Scientist: The target is an SCP domain-containing protein from Nonomuraea, possibly just one domain of it. The site spans helices and a lysine- and arginine-rich loop, and the binder is an 83-residue minibinder.

Target sequence: MRRPLGLLAATTALATITAPASPARAVTASASSAAKVGSAQENEVVRLVNVRRAKKKGCRALKHHPQLHRAARGHSTDMAEQGYFAGTSRDGRSLTDRIEEAGFTGGTSFAENIAKGQRTPAQVVQAWMNASSTKPAIMNCRFTFIGVGAVKDSDGAIYWTQTFAAR

Starting binder: MRRRREPRVVEAKEYEYERRGRRYDIEIIMFYDEDDELRIFAQVWEDDDDEVYYDKRRIREDENGREVFREFERRARRVVRRR

Predicted complex (target, then binder):
Amino acid sequence: MRRPLGLLAATTALATITAPASPARAVTASASSAAKVGSAQENEVVRLVNVRRAKKKGCRALKHHPQLHRAARGHSTDMAEQGYFAGTSRDGRSLTDRIEEAGFTGGTSFAENIAKGQRTPAQVVQAWMNASSTKPAIMNCRFTFIGVGAVKDSDGAIYWTQTFAAR
Amino acid sequence: MRRRREPRVVEAKEYEYERRGRRYDIEIIMFYDEDDELRIFAQVWEDDDDEVYYDKRRIREDENGREVFREFERRARRVVRRR
């Protein structure tokens, strides 16, 4: 009878799976017939943004709005498909043009952050919070709505857009 | 000085209800902030457009975080029941 594998460390394969136990996150999946706004990845960005805002006095949590989500994903799609990285669309549409095209009305102020290449919601939110050019939109307590788009290009890089609105 | 940590979610629950033709979304999140302080918030939205409830606070070290979470959950769900 042979023991080619050596038993000692084989079960320690579990130890080498060294992934620490992730903090348990109790997410109750809704059985509702209505689909959630956005993907799980996009909604995790919203959740993490709201976690960052919760410490600031006067900030309320943002709602992931279907129409802002469409605007944000549309912009990420355009950037990923056409190979550019800018707030203005390839065809010249502004942030507010994209929001209006998505059907969002009644907004009184807007902002938008973009990012490229971060692989996870946590990474992209941290990157936006670390930069003086992007952090102010996240921490602006006047905003009440957000939309998030995350779209991979052909090389696998993710283009992230977060779009904010006050009403 | 002190190295800031990324916030870390400890527990999160999401509920969706429909009452009298309107949809209600509840979210409750308990997390450690970048200063390693435990915090919680809860929100309720009607039809994606109307925030009908929001509350947040720090959870003290001498409090039971799961009991605070359950209280926030009960309060948020009560808002929907009263609609």

How do they meet?

Colleague: Every structure and outcome here is predicted by computer, and none is measured. Binder strands lay I29, F31 and F41 against the target helix running through R47 to A54, while binder W45, Y54 and K56 meet the loop that follows. Around them, acidic binder residues pair with the target's positive charges.

Scientist: Each replacement is in the binder and is judged against the working design, the best so far. How would you categorise E51Q, in a loop?

Colleague: Affinity-enhancing, by prediction, so it joins the working design. The salt bridge to target R60 becomes a hydrogen bond, with packing retained, and glutamine also bonds to the backbone of target A61. The pose shifts, and binder D49 loses a hydrogen bond to target H65. An amide can both donate and accept hydrogen bonds, which may suit this spot.

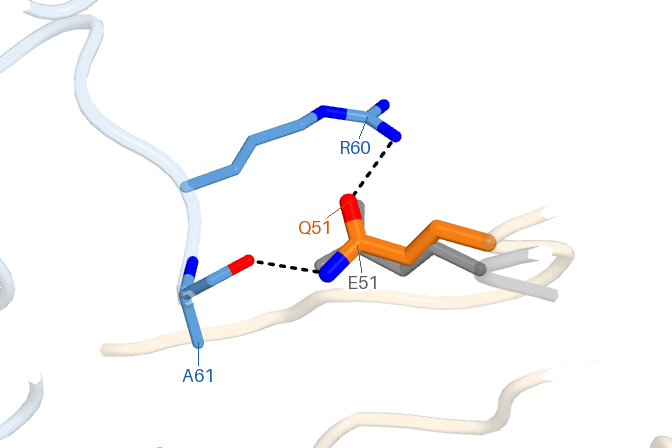
E51Q, with the old side chain in gray, the new one in orange, and target R60 and A61 in blue. The close-ups each come from a single predicted structure, whose polar contacts are dashed; the text goes by what most predictions agree on, which may be fewer bonds.

Scientist: Is the R39W variant, on the third strand, a stronger binder?

Colleague: No, it's predicted to be weaker. Both side chains rest against target K55, and although the pose moves, the contacts offer no clear explanation.

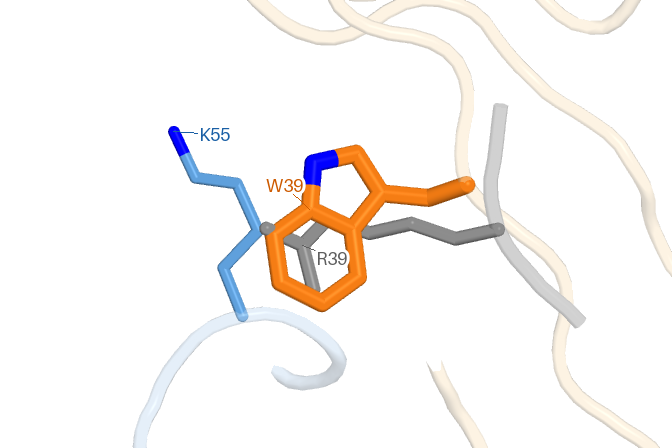
R39W beside target K55.

Scientist: Are the loop replacements D49P and E61P together an upgrade or a downgrade?

Colleague: A large predicted downgrade. Binder position 49 trades its salt bridge with target R167 for packing against target F145, and binder D48 lets go of target K63. Binder position 61 has no steady contact either way, but this pair alone can't apportion the blame.

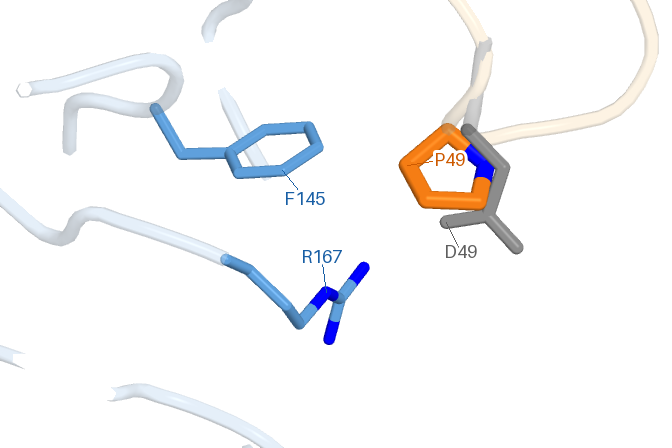
D49P with target F145 and R167, the old binder overlaid on the new pose.

Scientist: How would you categorise D49P alone?

Colleague: Strongly affinity-reducing in the model, so E61P isn't needed for the damage. Proline again touches target F145 and gives up target R167. It removes a negative charge and restricts the loop's backbone, and either could matter.

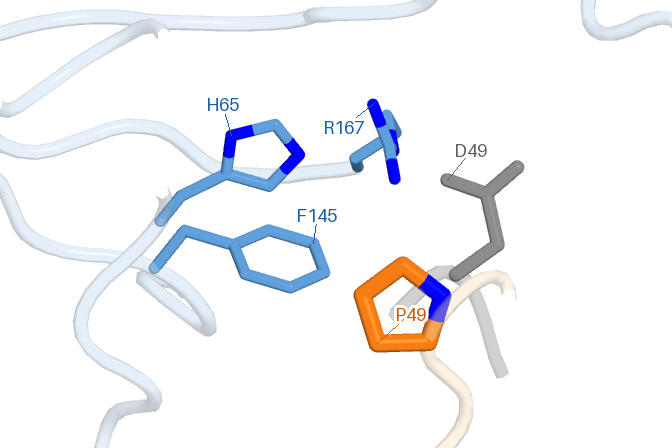
D49P with target H65, F145 and R167.

Scientist: Is the F41Y variant, on the third strand, a stronger binder?

Colleague: No, it's expected to bind about as well, and phenylalanine stays. Either ring covers target N50, V51, A54 and A61, so the added hydroxyl seems tolerated without contributing.

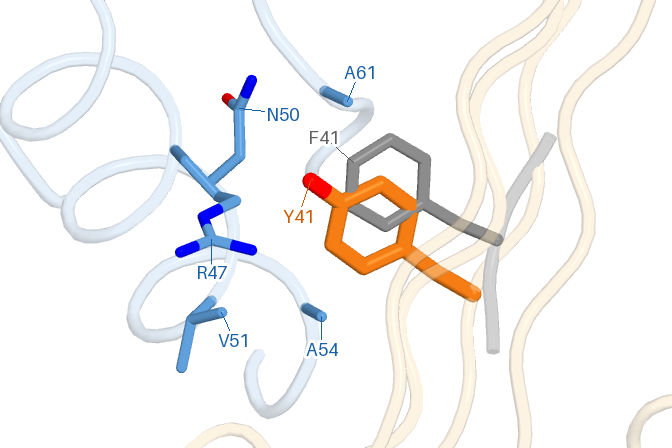
F41Y among target R47, N50, V51, A54 and A61.

Scientist: Is D49P with another loop replacement, N64S, an upgrade or a downgrade?

Colleague: A steep computed downgrade. Binder position 64 makes no lasting contact before or after. This time the pose holds and binder D48 keeps its contacts, which points to what all three D49P variants share: a proline in the loop and no bridge from it to target R167.

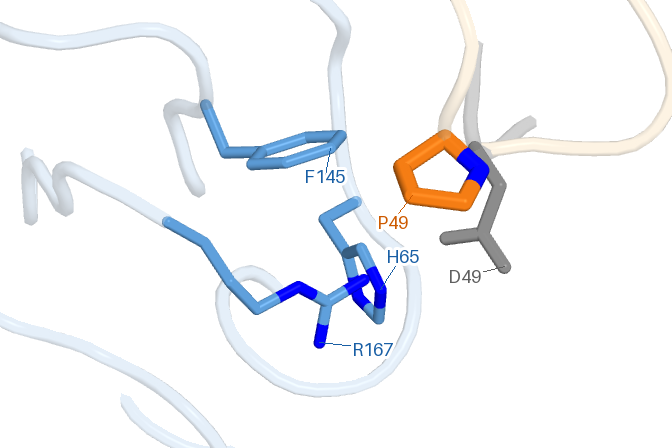
D49P near target H65, F145 and R167.

Scientist: Which category fits K56F, on the fourth strand?

Colleague: Sharply affinity-reducing, as predicted. The binder's lysine hydrogen-bonds to the backbone of target A54, K56 and C59, which a phenyl ring cannot do. That is a plausible cause, but the variant can't be placed reliably on the target, so its contacts are unknown.

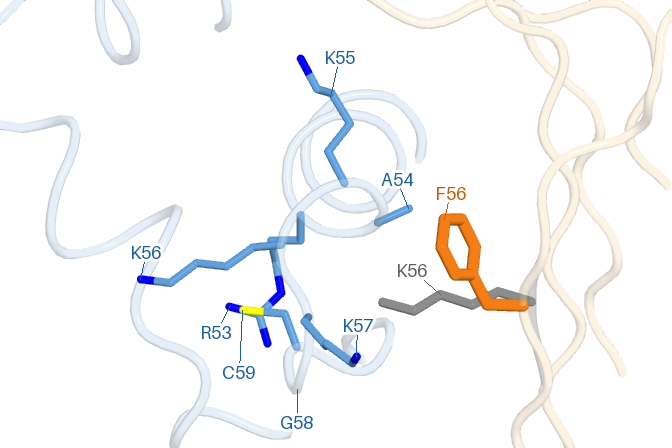
Binder K56F with the target stretch from R53 to C59.

Scientist: Does K56F with E27M, on the second strand, make a stronger binder?

Colleague: No, a weaker one in the model. Binder F56 leans on target A54 and K55, but the backbone hydrogen bonds are gone. Binder position 27 goes from grazing target N50 to grazing target A61 and L62 as well. The missing lysine is the likelier culprit.

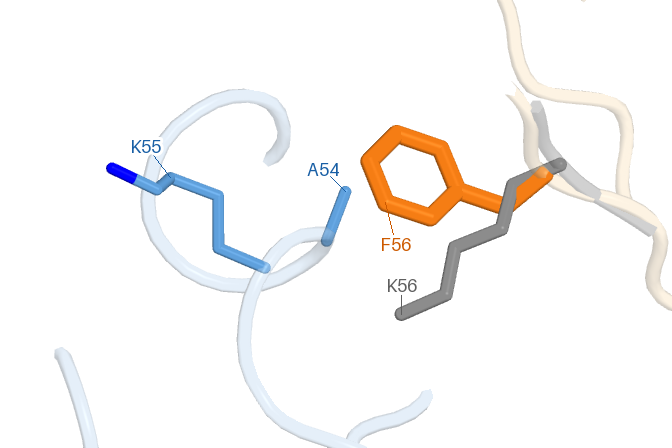
K56F with target A54 and K55, the old binder overlaid on the new pose.

Scientist: Near the N-terminus, are E6D and P7E an upgrade or a downgrade?

Colleague: A major downgrade in predicted binding. The shorter binder D6 hardly reaches target Q126, where glutamate packs. Binder E7 keeps proline's contacts with target V51 and R52 and adds a salt bridge to the latter. Lost reach or lost proline rigidity may outweigh that bridge, but the two aren't separated.

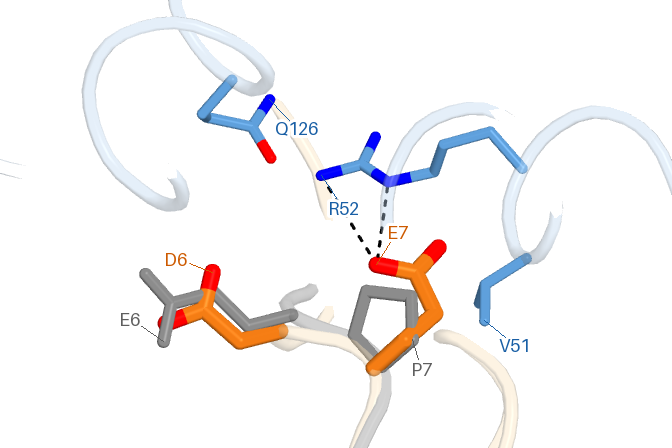
P7E and E6D with target V51, R52 and Q126, the old binder overlaid on the new pose.

Scientist: How would you categorise E27M with Q43V, on neighbouring strands?

Colleague: Strongly affinity-enhancing, by prediction, and both join E51Q in the working design. Where binder E27 only brushes target N50, methionine lies against target R47. Valine keeps glutamine's contact with target A61. As the pose shifts, binder I29 gains target V51, and binder W45 gains target A61 while leaving F145. A more hydrophobic sheet face probably fits better here, though neither replacement can take the credit alone.

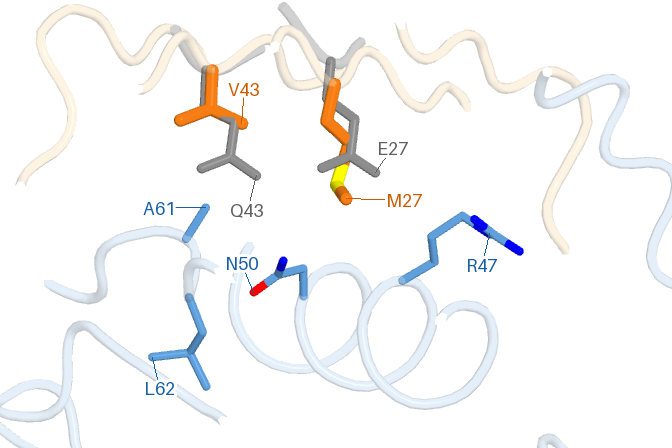
Q43V and E27M with target R47, N50, A61 and L62.

Scientist: Is the variant with K13I, on the first strand, and K56Y a stronger binder?

Colleague: No, it's modelled as weaker. Binder position 13 has no steady partner in either form. Tyrosine sits against target A54 and K55 without lysine's backbone bonds, and binder D35 loses its bridge to target K55. Again, ring packing seems a poor substitute for those bonds.

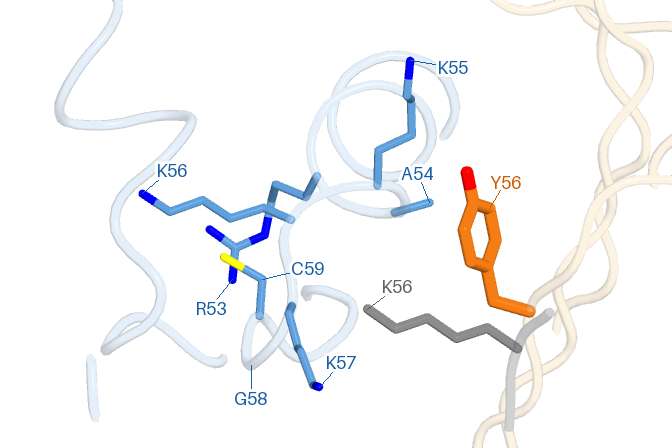
Binder K56Y with target residues R53 through C59.

Scientist: Are R8V and Y54F, on the first and fourth strands, an upgrade or a downgrade?

Colleague: A predicted downgrade. Binder position 8 makes no consistent contact, and phenylalanine packs against target R60 and A61 as tyrosine does. The contacts don't explain the loss.

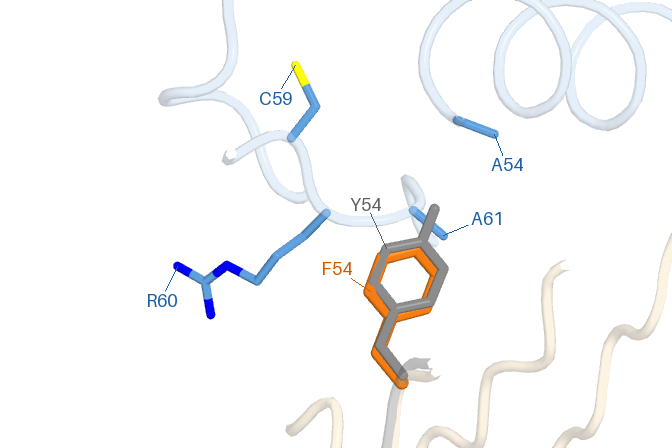
Binder Y54F with target A54, C59, R60 and A61.

Scientist: Which category fits A12Y, on the first strand?

Colleague: Affinity-neutral in the model, so it isn't kept. Alanine has no steady contact, whereas tyrosine packs and hydrogen-bonds with target R47. Meanwhile binder D48 loses a backbone hydrogen bond to target R167, perhaps cancelling the gain.

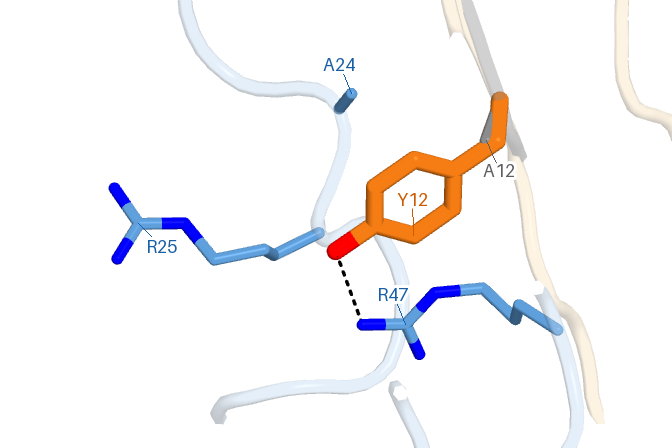
A12Y with target A24, R25 and R47, the old binder overlaid on the new pose.

Scientist: Is the Y54M variant a stronger binder?

Colleague: No, it's predicted to bind more weakly. Tyrosine lies against target R60 and A61, while methionine only skims target C59 and A61. Binder K56 also stops packing against target A54. A flexible chain apparently can't stand in for the broad ring.

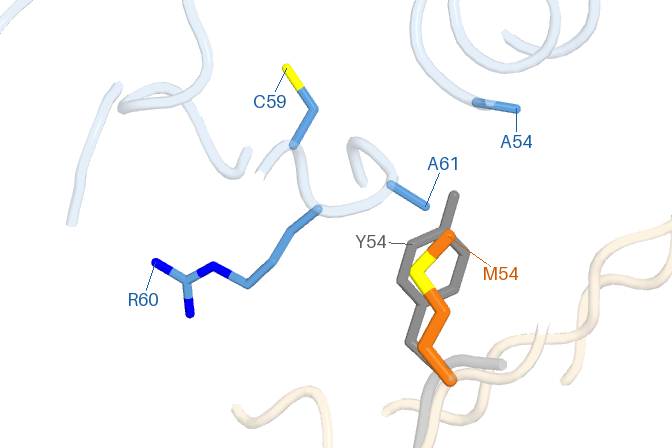
Binder Y54M beside target A54, C59, R60 and A61.

Scientist: Is Y54T with R66K, in the binder's helix, an upgrade or a downgrade?

Colleague: A downgrade, as computed. Threonine loses the contacts with target R60 and A61, and binder D48 loses its bridge to target K63 while gaining one to R167. Binder position 66 has no stable contact either way, so the missing ring is the likelier cause.

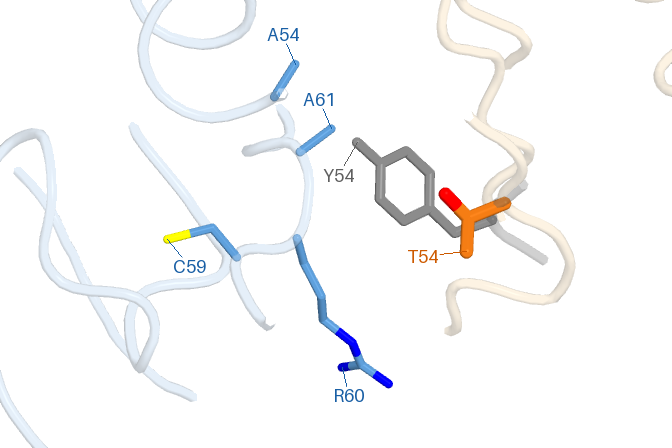
Binder Y54T near target A54, C59, R60 and A61.

Scientist: How would you categorise E14I, on the first strand?

Colleague: Severely affinity-reducing, by prediction. Isoleucine still touches target R47 but can't form glutamate's salt bridge with it. Since this replacement comes alone, it suggests that the charge matters here.

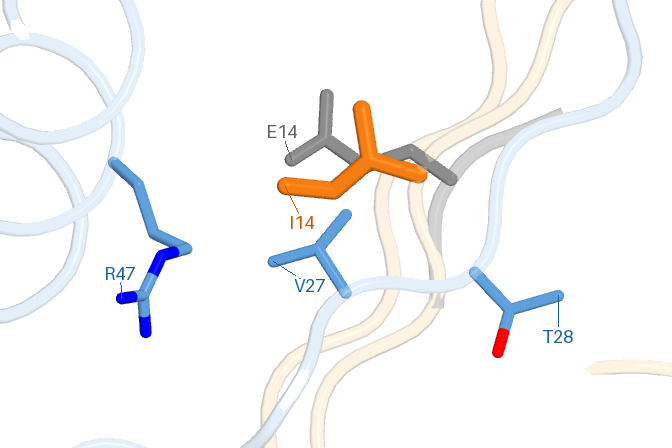
E14I with target V27, T28 and R47, the old binder overlaid on the new pose.

Scientist: Is the variant with E6K and F41P a stronger binder?

Colleague: No, it's expected to be far weaker. Binder position 6 still meets target Q126, but proline keeps only target A54, losing N50 and V51. Proline also lacks the backbone NH used in strand pairing. That makes F41P the main suspect, though the charge reversal may contribute.

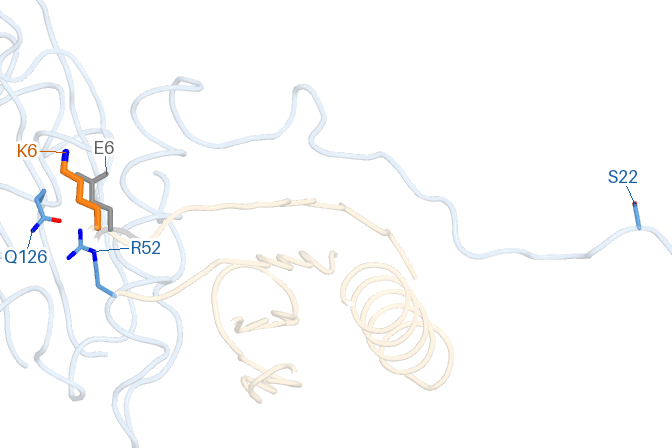
E6K with target S22, R52 and Q126.

Scientist: Is D47W, in a loop, an upgrade or a downgrade?

Colleague: A modelled downgrade. Aspartate lightly touches target K63, tryptophan finds no steady partner, and binder D48 comes away from target P66. The bulky ring may unsettle this acidic loop for nothing in return.

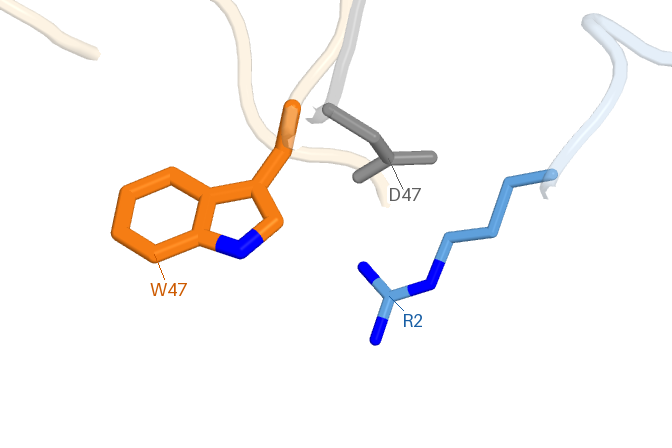
D47W with target R2, the old binder overlaid on the new pose.

Scientist: Which design is best overall?

Colleague: The one carrying E27M, Q43V and E51Q. It is predicted to bind far better than the start, with a confidently modelled interface.

Final sequence: MRRRREPRVVEAKEYEYERRGRRYDIMIIMFYDEDDELRIFAVVWEDDDDQVYYDKRRIREDENGREVFREFERRARRVVRRR

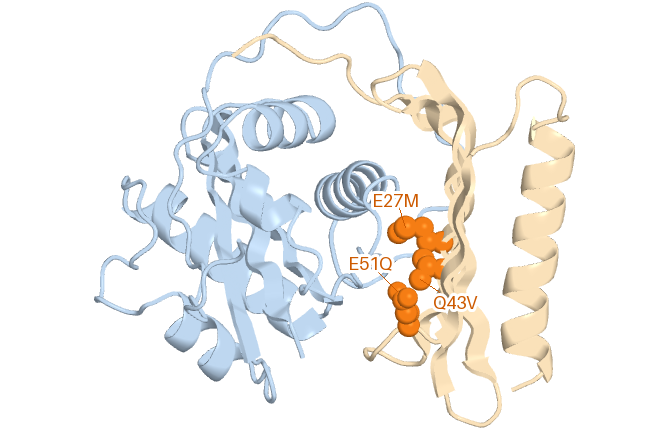
The whole final complex, with the target in pale blue, the binder in pale orange and side chains that differ from the start as orange spheres.

Scientist: So what does this target want from a binder?

Colleague: The predictions favor a hydrophobic sheet face, with binder M27, I29, F31 and F41 against the target helix, and binder V43 and W45 against the loop around target A61. Binder position 41 accepts phenylalanine or tyrosine, while position 54 does best with tyrosine.

Around that face, they favor specific polar partners: binder E14 for target R47, a neutral glutamine at binder position 51 for target R60, and lysine at binder position 56 for the target's backbone. The binder's acidic loop, D47 to D49, is best left intact.

They disfavor proline at binder position 49 and probably 41, aromatic rings at 56, tryptophan at 39 or 47, and the E6D and P7E pair. Hydrophobic side chains appear to help within the sheet's packed face, but not at the cost of binder E14's salt bridge or binder K56's hydrogen bonds.